# Nanobody edits against a HigA antidote protein

A negatively charged glutamate sits among the phenylalanines and isoleucines of a largely helical site on the target, a bacterial HigA family addiction module antidote protein. The binder was a 119-residue nanobody. All structures and binding outcomes here were computed, not measured.

Target sequence: MMRNQMRPIHPGEILREEFVVPFGMSGNALARALHVPANRINAILNESRNLTADTALRLARFFGTTPEFWMNLQKTYELRLAEVSTGVVIQRSIKPNQPGLASPDRSSSPKRSKKVA

Starting nanobody: QVQLVESGGGLVQAGGSLRLSCTASGRNISTDINAWFRQAPGKEREFLATVMAGNGNTYYMDSVKGRFTISRDKGKNTVYLQMDSLKPEDTAVYYCTALNVGVTYRRYWGQGTQVTVSS

Computed backbone of the complex, before any changes:
Amino acid sequence: MMRNQMRPIHPGEILREEFVVPFGMSGNALARALHVPANRINAILNESRNLTADTALRLARFFGTTPEFWMNLQKTYELRLAEVSTGVVIQRSIKPNQPGLASPDRSSSPKRSKKVA
Amino acid sequence: QVQLVESGGGLVQAGGSLRLSCTASGRNISTDINAWFRQAPGKEREFLATVMAGNGNTYYMDSVKGRFTISRDKGKNTVYLQMDSLKPEDTAVYYCTALNVGVTYRRYWGQGTQVTVSS
């Protein structure tokens, strides 16, 4: 049975492949248009720097998207990155909270078998 | 299976108009970014226009701005390219795409439809 597992996709990949490249822009030209340092944009396009809310606002103004379009890409990237790196460990080690079962050390739930300080 | 099928291409005289359609099956394109590209013989594939997911904002390359209009009908699962004031330089195979950028990042391509503009 095949699970659908999307790889983490940095917002810089979307910016590069779906906007910058098709529009025939350079990273430097985009940075000038956004009034930001070139290294900020080039690092995002190279996927070495996160896309911040300030950048999202500037991209939204320039390209006519919403700022949320860019922030959702960044959010999804961060979640997918964390899931790929530690997701299985988290699912195996942390139990969902179940209030009916969360009675702390029921007074009658002795762990008599083991006494650790 | 996801499929995009273009239609509406053909031969048209310079100054004329055509409307291309791209109907999707196997997925709902209302949440995708939709775009049109074209490729003339011996040239690289060229981006033309896009319509954004959600809010429906559109973008056009300068070469087609004012002459081409991208739109979509969510109820028919179809994206359109209205092409007006056609020129011989617009002769190409036209491709539609649907790009999902949410949980899955996938770009789907149609097979293309030929547009030939004669003088």
């Amino acid at each position: 049975m095949m699970r659908n597992q999307m790889r983490p996709i940095h917002p810089g990949e979307i910016l590069r492949e779906e906007f910058v490249v098709p529009f025939g822009m350079s990273g430097n030209a985009l940075a000038r248009a956004l009034h930001v340092p070139a290294n900020r944009i080039n690092a995002i396009l190279n996927e070495s720097r996160n896309l911040t809310a300030d950048t999202a606002l500037r991209l939204a103004r320039f390209f006519g998207t919403t700022p949320e379009f860019w922030m959702n890409l960044q959010k999804t990237y961060e979640l997918r990155l964390a899931e790929v790196s530690t997701g299985v460990v988290i699912q195996r080690s942390i139990k969902p909270n179940q209030p009916g079962l969360a009675s702390p050390d029921r007074s009658s739930s002795p762990k008599r078998s083991k006494k650790v300080a | 299976q996801v499929q995009l099928v273009e239609s509406g291409g053909g031969l048209v005289q310079a100054g004329g108009s055509l409307r291309l359609s791209c109907t999707a099956s196997g997925r709902n394109i209302s949440t995708d970014i939709n775009a049109w590209f074209r490729q003339a013989p011996g040239k690289e594939r060229e981006f033309l226009a896009t319509v954004m997911a959600g809010n429906g904002n559109t973008y056009y390359m300068d070469s087609v701005k004012g002459r081409f209009t991208i739109s979509r009908d969510k109820g028919k699962n179809t994206v359109y390219l209205q092409m007006d004031s056609l020129k011989p330089e617009d002769t190409a195979v036209y491709y539609c795409t649907a790009l999902n950028v949410g949980v899955t990042y996938r770009r789907y391509w149609g097979q293309g439809t030929q547009v030939t503009v004669s003088s």

Numbering runs sequentially along each chain, without an antibody scheme. In the starting model, the nanobody's CDR3 covered target I9, E13, I14, E18, F69 and L73, and its CDR1 also reached F69. CDR2 and framework residue F47 met target F19, P22, F23 and the stretch from F63 to T65. Each variant was compared with the parent sequence, meaning the best design up to that point. All edits were in the nanobody.

## 1. Positions 59 and 107

Y to T at position 59 (CDR2) and R to A at position 107 (CDR3) had a negative predicted effect. The variant could not be placed reliably on the target. Y59 had rested against target F23 and F63 and hydrogen-bonded to the F63 backbone, while R107 had formed a salt bridge with target E18. Threonine has much less reach and alanine has no charge, so either loss could have mattered.

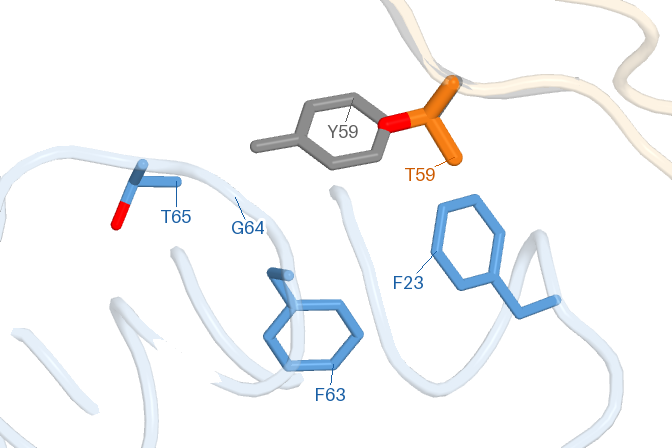
Y to T at position 59 on the parent's pose near target F23 and F63, with the old side chain gray, the new one orange and target residues blue. Dashes in these pictures mark polar contacts in a single prediction; the text follows the consensus of the predictions, so the two can differ.

## 2. Positions 102 and 105

G to A at position 102 and Y to E at position 105, both in CDR3, were computed to be unfavorable. No dependable binding mode emerged. G102 had only grazed target M6 and T76, but Y105 had covered I9, E13 and I14 and hydrogen-bonded to E18. Glutamate there would remove the ring and bring negative charge to an acidic patch, a plausible cause.

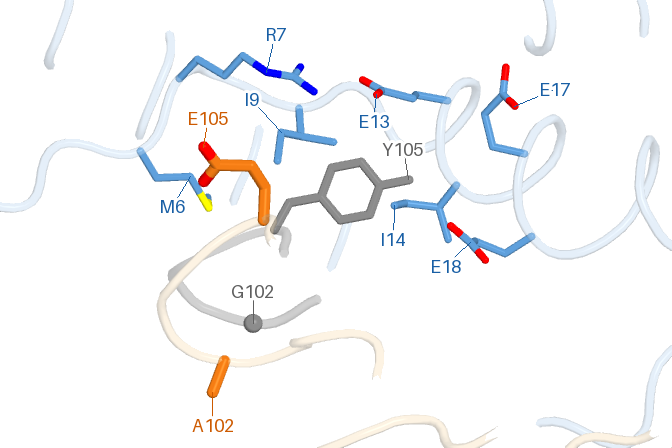
G to A at position 102 and Y to E at position 105 on the parent's pose, near target M6, I9, E13, I14 and E18.

## 3. Positions 105 and 107

With Y to F at position 105 and R to E at position 107, the nanobody was predicted to bind more weakly. Its placement was uncertain. Both CDR3 edits removed a polar partner of target E18: phenylalanine lacks the tyrosine hydroxyl, and glutamate could turn the salt bridge into repulsion. Their shares could not be separated.

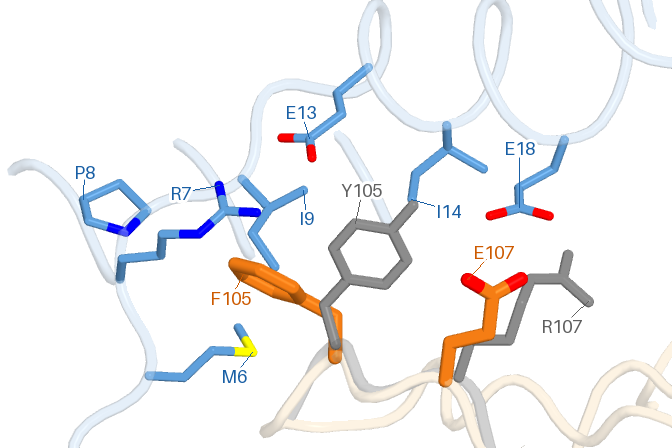
Y to F at position 105 and R to E at position 107 on the parent's pose, near target I9, I14 and E18.

## 4. Positions 59 and 105

For Y to F at position 59 with Y to H at position 105, the predicted effect was negative. The modelled complex was unreliable. Phenylalanine keeps a ring for target F23 but cannot offer a side-chain hydrogen bond to the F63 backbone. Histidine, smaller and more polar than tyrosine, may have covered target I9 and I14 less well.

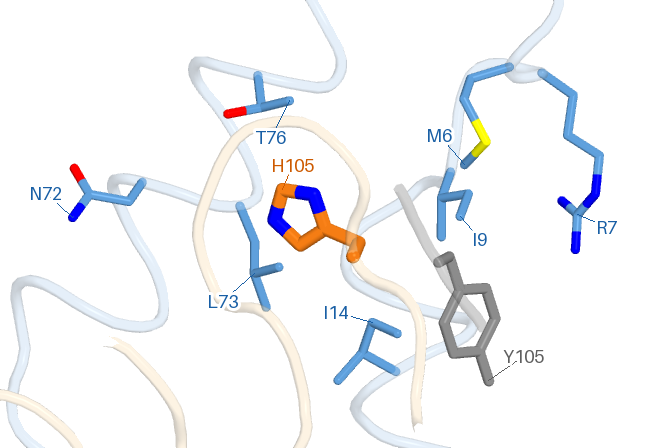
Y to H at position 105, with target M6, I9, I14 and L73.

## 5. Positions 59 and 105

Pairing Y to F at position 59 with Y to R at position 105 was computed to be unfavorable. Again no clear pose formed. Arginine might seem suited to target E13 and E18, but it would replace a ring that also covered two isoleucines. Since this variant shared F59 with the previous one, position 105 could not take the blame alone.

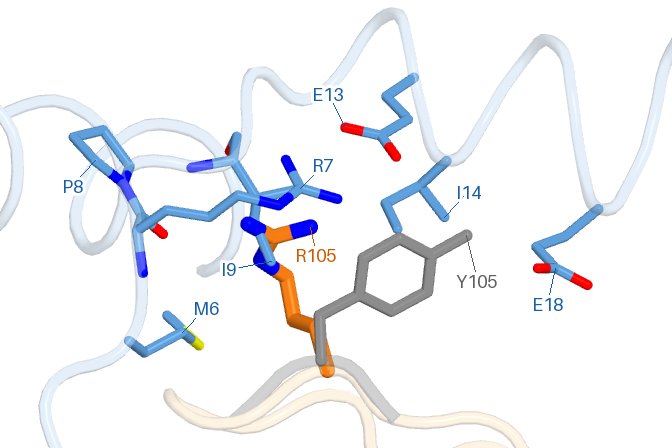
Y to R at position 105 on the parent's pose, near target I9, E13, I14 and E18.

## 6. Positions 57 and 106

The variant with N to R at position 57 (CDR2) and R to Y at position 106 (CDR3) was predicted to bind more weakly. Where it would sit was unresolved. N57 had lain against target G64 and hydrogen-bonded to its backbone, a close approach that a long arginine may not manage. R106 had made no consistent contact, though an indirect effect remained possible.

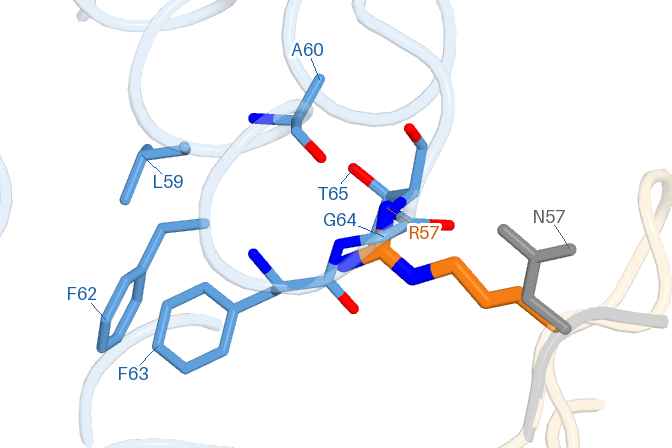
N to R at position 57 on the parent's pose, near target F63, G64 and T65.

## 7. Positions 59 and 103

Y to H at position 59 and V to N at position 103 (CDR3) left predicted binding about the same. H59 stayed against target F23 but lost the tyrosine's contact and hydrogen bond with F63. V103 had only brushed target M6, whereas N103 hydrogen-bonded to N72. The nanobody shifted, separating its I33 from target F69 and its V101 from L73. The new bond may have offset these losses, and the F63 bond appeared dispensable in this setting. The edits were not kept.

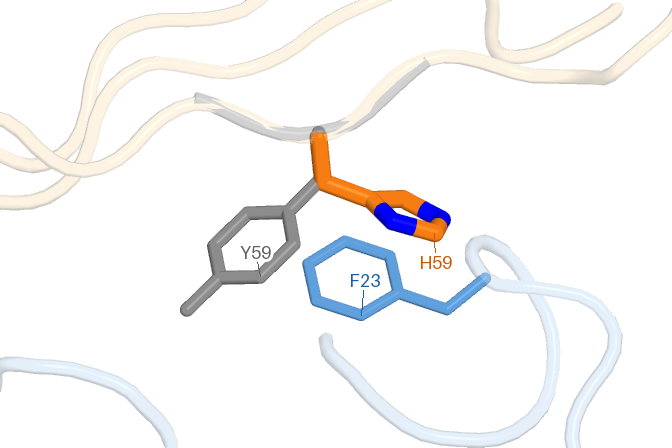
Y to H at position 59 beside target F23, with the parent laid onto the new pose.

## 8. Positions 99 and 105

The predicted effect of L to Y at position 99 and Y to H at position 105, both in CDR3, was negative. No trustworthy pose was found. L99 had leaned against target E18, which Y105 also bound. A larger ring at 99 and a smaller one at 105 may together have spoiled the fit around that glutamate.

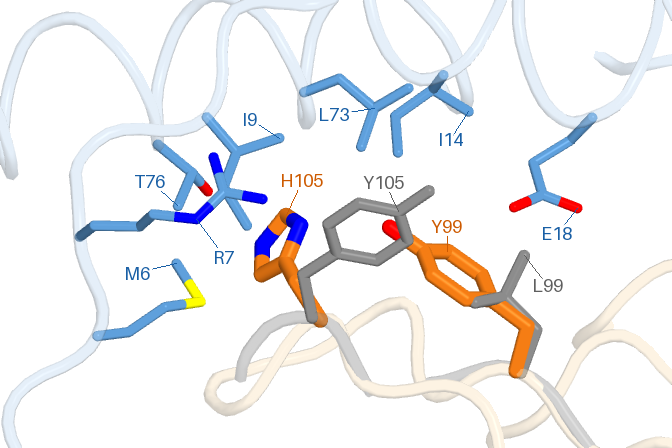
L to Y at position 99 and Y to H at position 105 on the parent's pose, near target I9, I14 and E18.

## 9. Positions 99 and 102

L to F at position 99 and G to L at position 102 were computed to be unfavorable. The variant found no settled position. Both edits added bulk to CDR3, one beside target E18 and the other near M6 and T76. Crowding was a possible cause, as was losing the backbone flexibility of glycine.

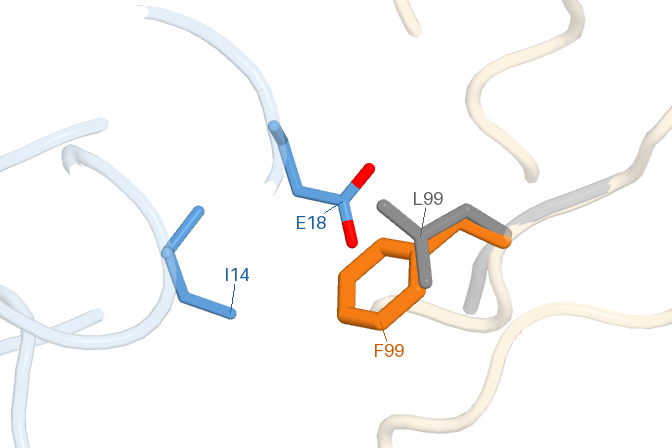
L to F at position 99 on the parent's pose, near target I14 and E18.

## 10. Positions 52 and 57

Two CDR2 edits, M to F at position 52 and N to R at position 57, gave a variant predicted to bind more weakly. Its pose was doubtful. M52 had touched target F19 and T65, surroundings that could reasonably accept a ring. Arginine again replaced the asparagine bonded to target G64, making it a suspect, although it was never tested alone.

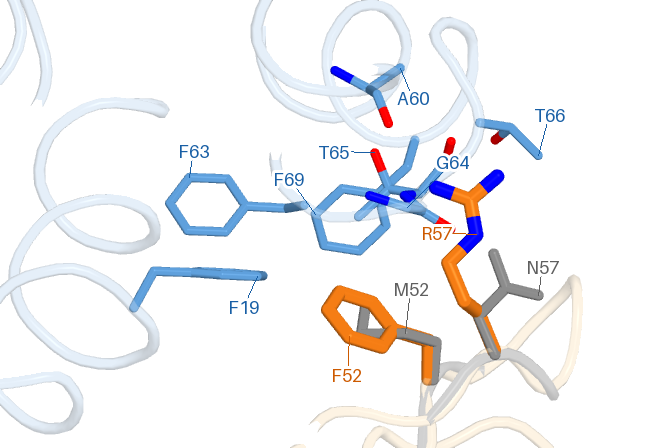
M to F at position 52 and N to R at position 57 on the parent's pose, near target F19, G64 and T65.

## 11. Positions 28 and 33

Two CDR1 edits, N to T at position 28 and I to M at position 33, had a positive predicted effect. Position 28 made no consistent contact before or after. I33 had touched target F69, while M33 lay against E18 and F19, and the nanobody's D32 took up contact with F69. The longer, unbranched methionine probably helped CDR1 cover more surface, although T28 may have influenced the loop's shape. This variant became the parent sequence.

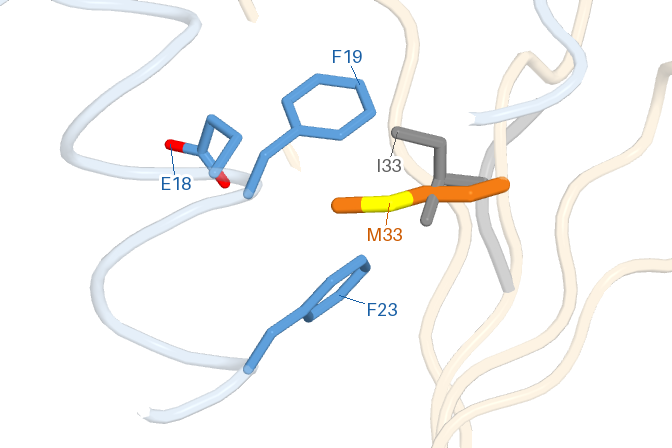
I to M at position 33 near target E18, F19 and F23, with the previous parent laid onto the new pose.

## 12. Positions 99 and 107

L to D at position 99 and R to K at position 107 were computed to be roughly neutral. D99 put a like charge near target E18, while K107 kept the salt bridge and also lay along that glutamate. As the pose shifted, Y105 lost its hydrogen bond to E18, M52 gained target F23 and G64, and V101 gained N72. These gains may have balanced the repulsion and the lost bond. The parent sequence was retained.

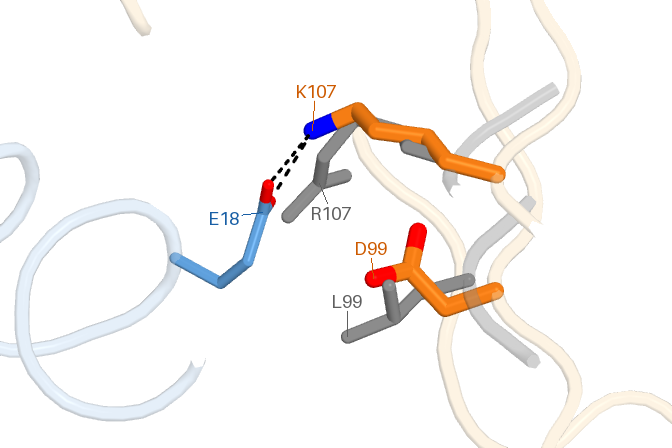
L to D at position 99 and R to K at position 107 beside target E18, with the parent laid onto the new pose.

## 13. Positions 33 and 52

M to D at position 33 and M to L at position 52 had a strongly negative predicted effect. No credible complex formed. Both methionines had touched target F19, and M33 had also met E18. Aspartate would put negative charge beside a glutamate and an aromatic ring, a likelier problem than the milder change to leucine.

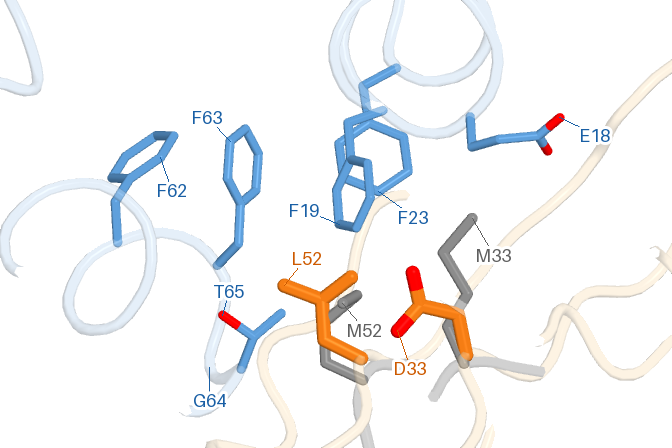
M to D at position 33 and M to L at position 52 on the parent's pose, near target E18 and F19.

## 14. Positions 54 and 105

After G to D at position 54 (CDR2) and Y to I at position 105, the nanobody was predicted to bind more weakly. It lacked a reliable pose. G54 had skimmed target G64, where an added side chain might not fit. Isoleucine could suit target I9 and I14, but has neither the reach of Y105 nor its hydroxyl for E18.

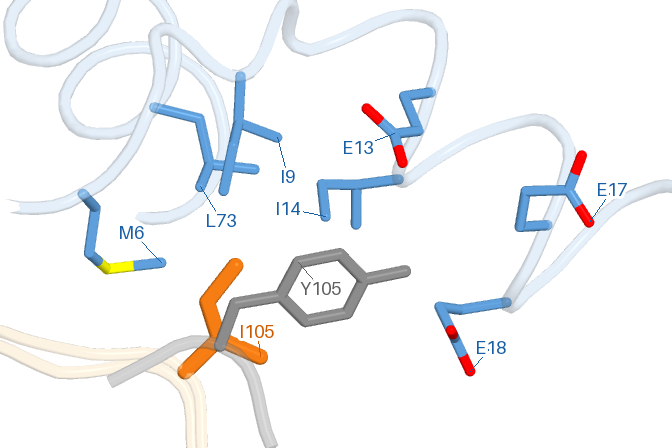
Y to I at position 105 on the parent's pose, near target I9, I14 and E18.

## 15. Positions 50 and 99

T to S at position 50 (CDR2) and L to G at position 99 were computed to be highly unfavorable. The binding mode became uncertain. T50 had touched target F23 and L99 had touched E18. Both edits took away nonpolar surface, possibly leaving gaps, and glycine may also have loosened CDR3.

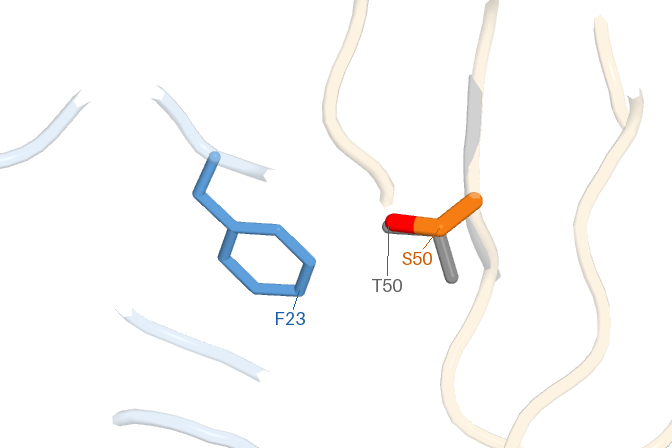
T to S at position 50 on the parent's pose, beside target F23.

## 16. Positions 99 and 101

The CDR3 edits L to Y at position 99 and V to L at position 101 gave a variant predicted to bind far more weakly. It could not be positioned with confidence. V101 had nestled against target I14 and F69, and L99 against E18. Enlarging both may have overfilled the space, consistent with the earlier variants carrying a ring at 99.

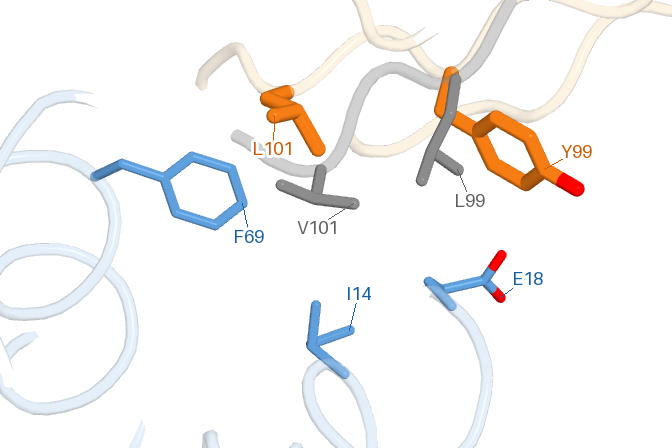
L to Y at position 99 and V to L at position 101 on the parent's pose, near target I14, E18 and F69.

## 17. Positions 50 and 52

T to Y at position 50 and M to Y at position 52, both in CDR2, had a strongly positive predicted effect. T50 had touched only target F23, whereas Y50 spanned F19 and F23 and hydrogen-bonded to the F63 backbone. Position 52 gave up F19, and its tyrosine settled against T65 and F69 with a hydrogen bond to T66. In the shifted pose, Y105 regained target E13 and M33 lost E18.

Tyrosine probably suited this area because its ring can cover exposed phenylalanines while its hydroxyl reaches neighboring polar groups. Neither edit was tested alone, and both were kept.

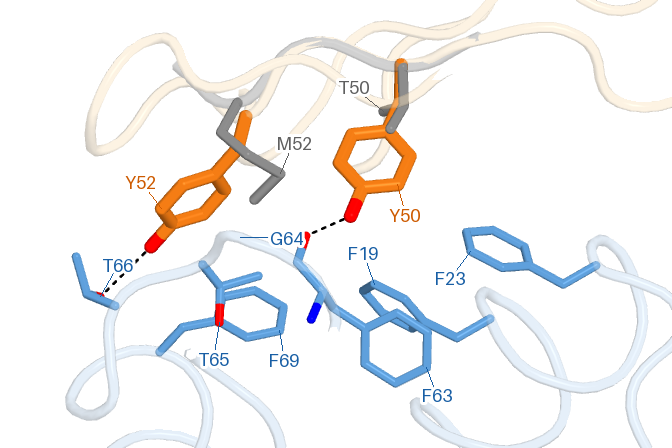
T to Y at position 50 and M to Y at position 52 near target F19, F23, F63, T66 and F69, with the previous parent laid onto the new pose.

## What the predictions favor

The best design combined T28, M33, Y50 and Y52. It had a confidently modelled interface and was predicted to bind far more tightly than the starting nanobody.

Final nanobody: QVQLVESGGGLVQAGGSLRLSCTASGRTISTDMNAWFRQAPGKEREFLAYVYAGNGNTYYMDSVKGRFTISRDKGKNTVYLQMDSLKPEDTAVYYCTALNVGVTYRRYWGQGTQVTVSS

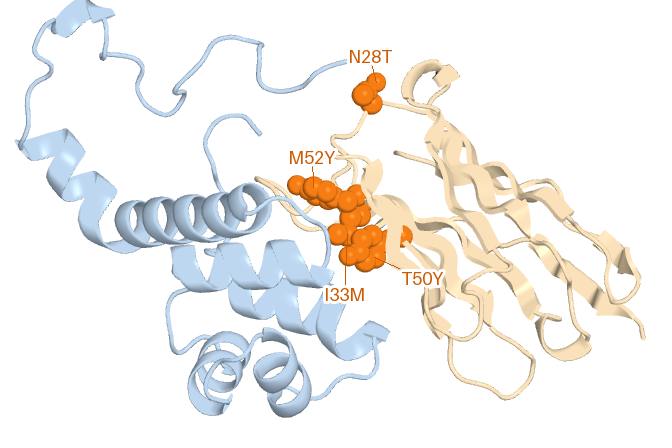
The final complex, with the target pale blue, the nanobody pale orange and side chains that differ from the start as orange spheres.

The predictions favored broad coverage of the target's phenylalanines. Nanobody Y50 and M33 covered F19, while F47, Y50, Y59 and M61 surrounded F23, and Y52, D32 and V101 met F69. Hydrogen bonds lined the edge of this surface, from Y50 to the target's F63 backbone, from Y52 to T66, and from the compact amides N55 and N57 to the G64 backbone.

Around target E18, the favored CDR3 had a positive charge at 107, a medium-sized leucine at 99 and a small hydrophobic valine at 101. It also kept tyrosine at 105, covering target I9, E13 and I14 and bonding to E18. Every variant that replaced this tyrosine was computed to be unfavorable.

Because edits came in pairs, the cautions are inferences. The predictions argued against losing the positive charge at 107, placing a ring or glycine at 99, enlarging 101 or 102, shrinking 50, and putting arginine at 57. They also disfavored acids at 33, 105 and 107, where the binder faces target E18.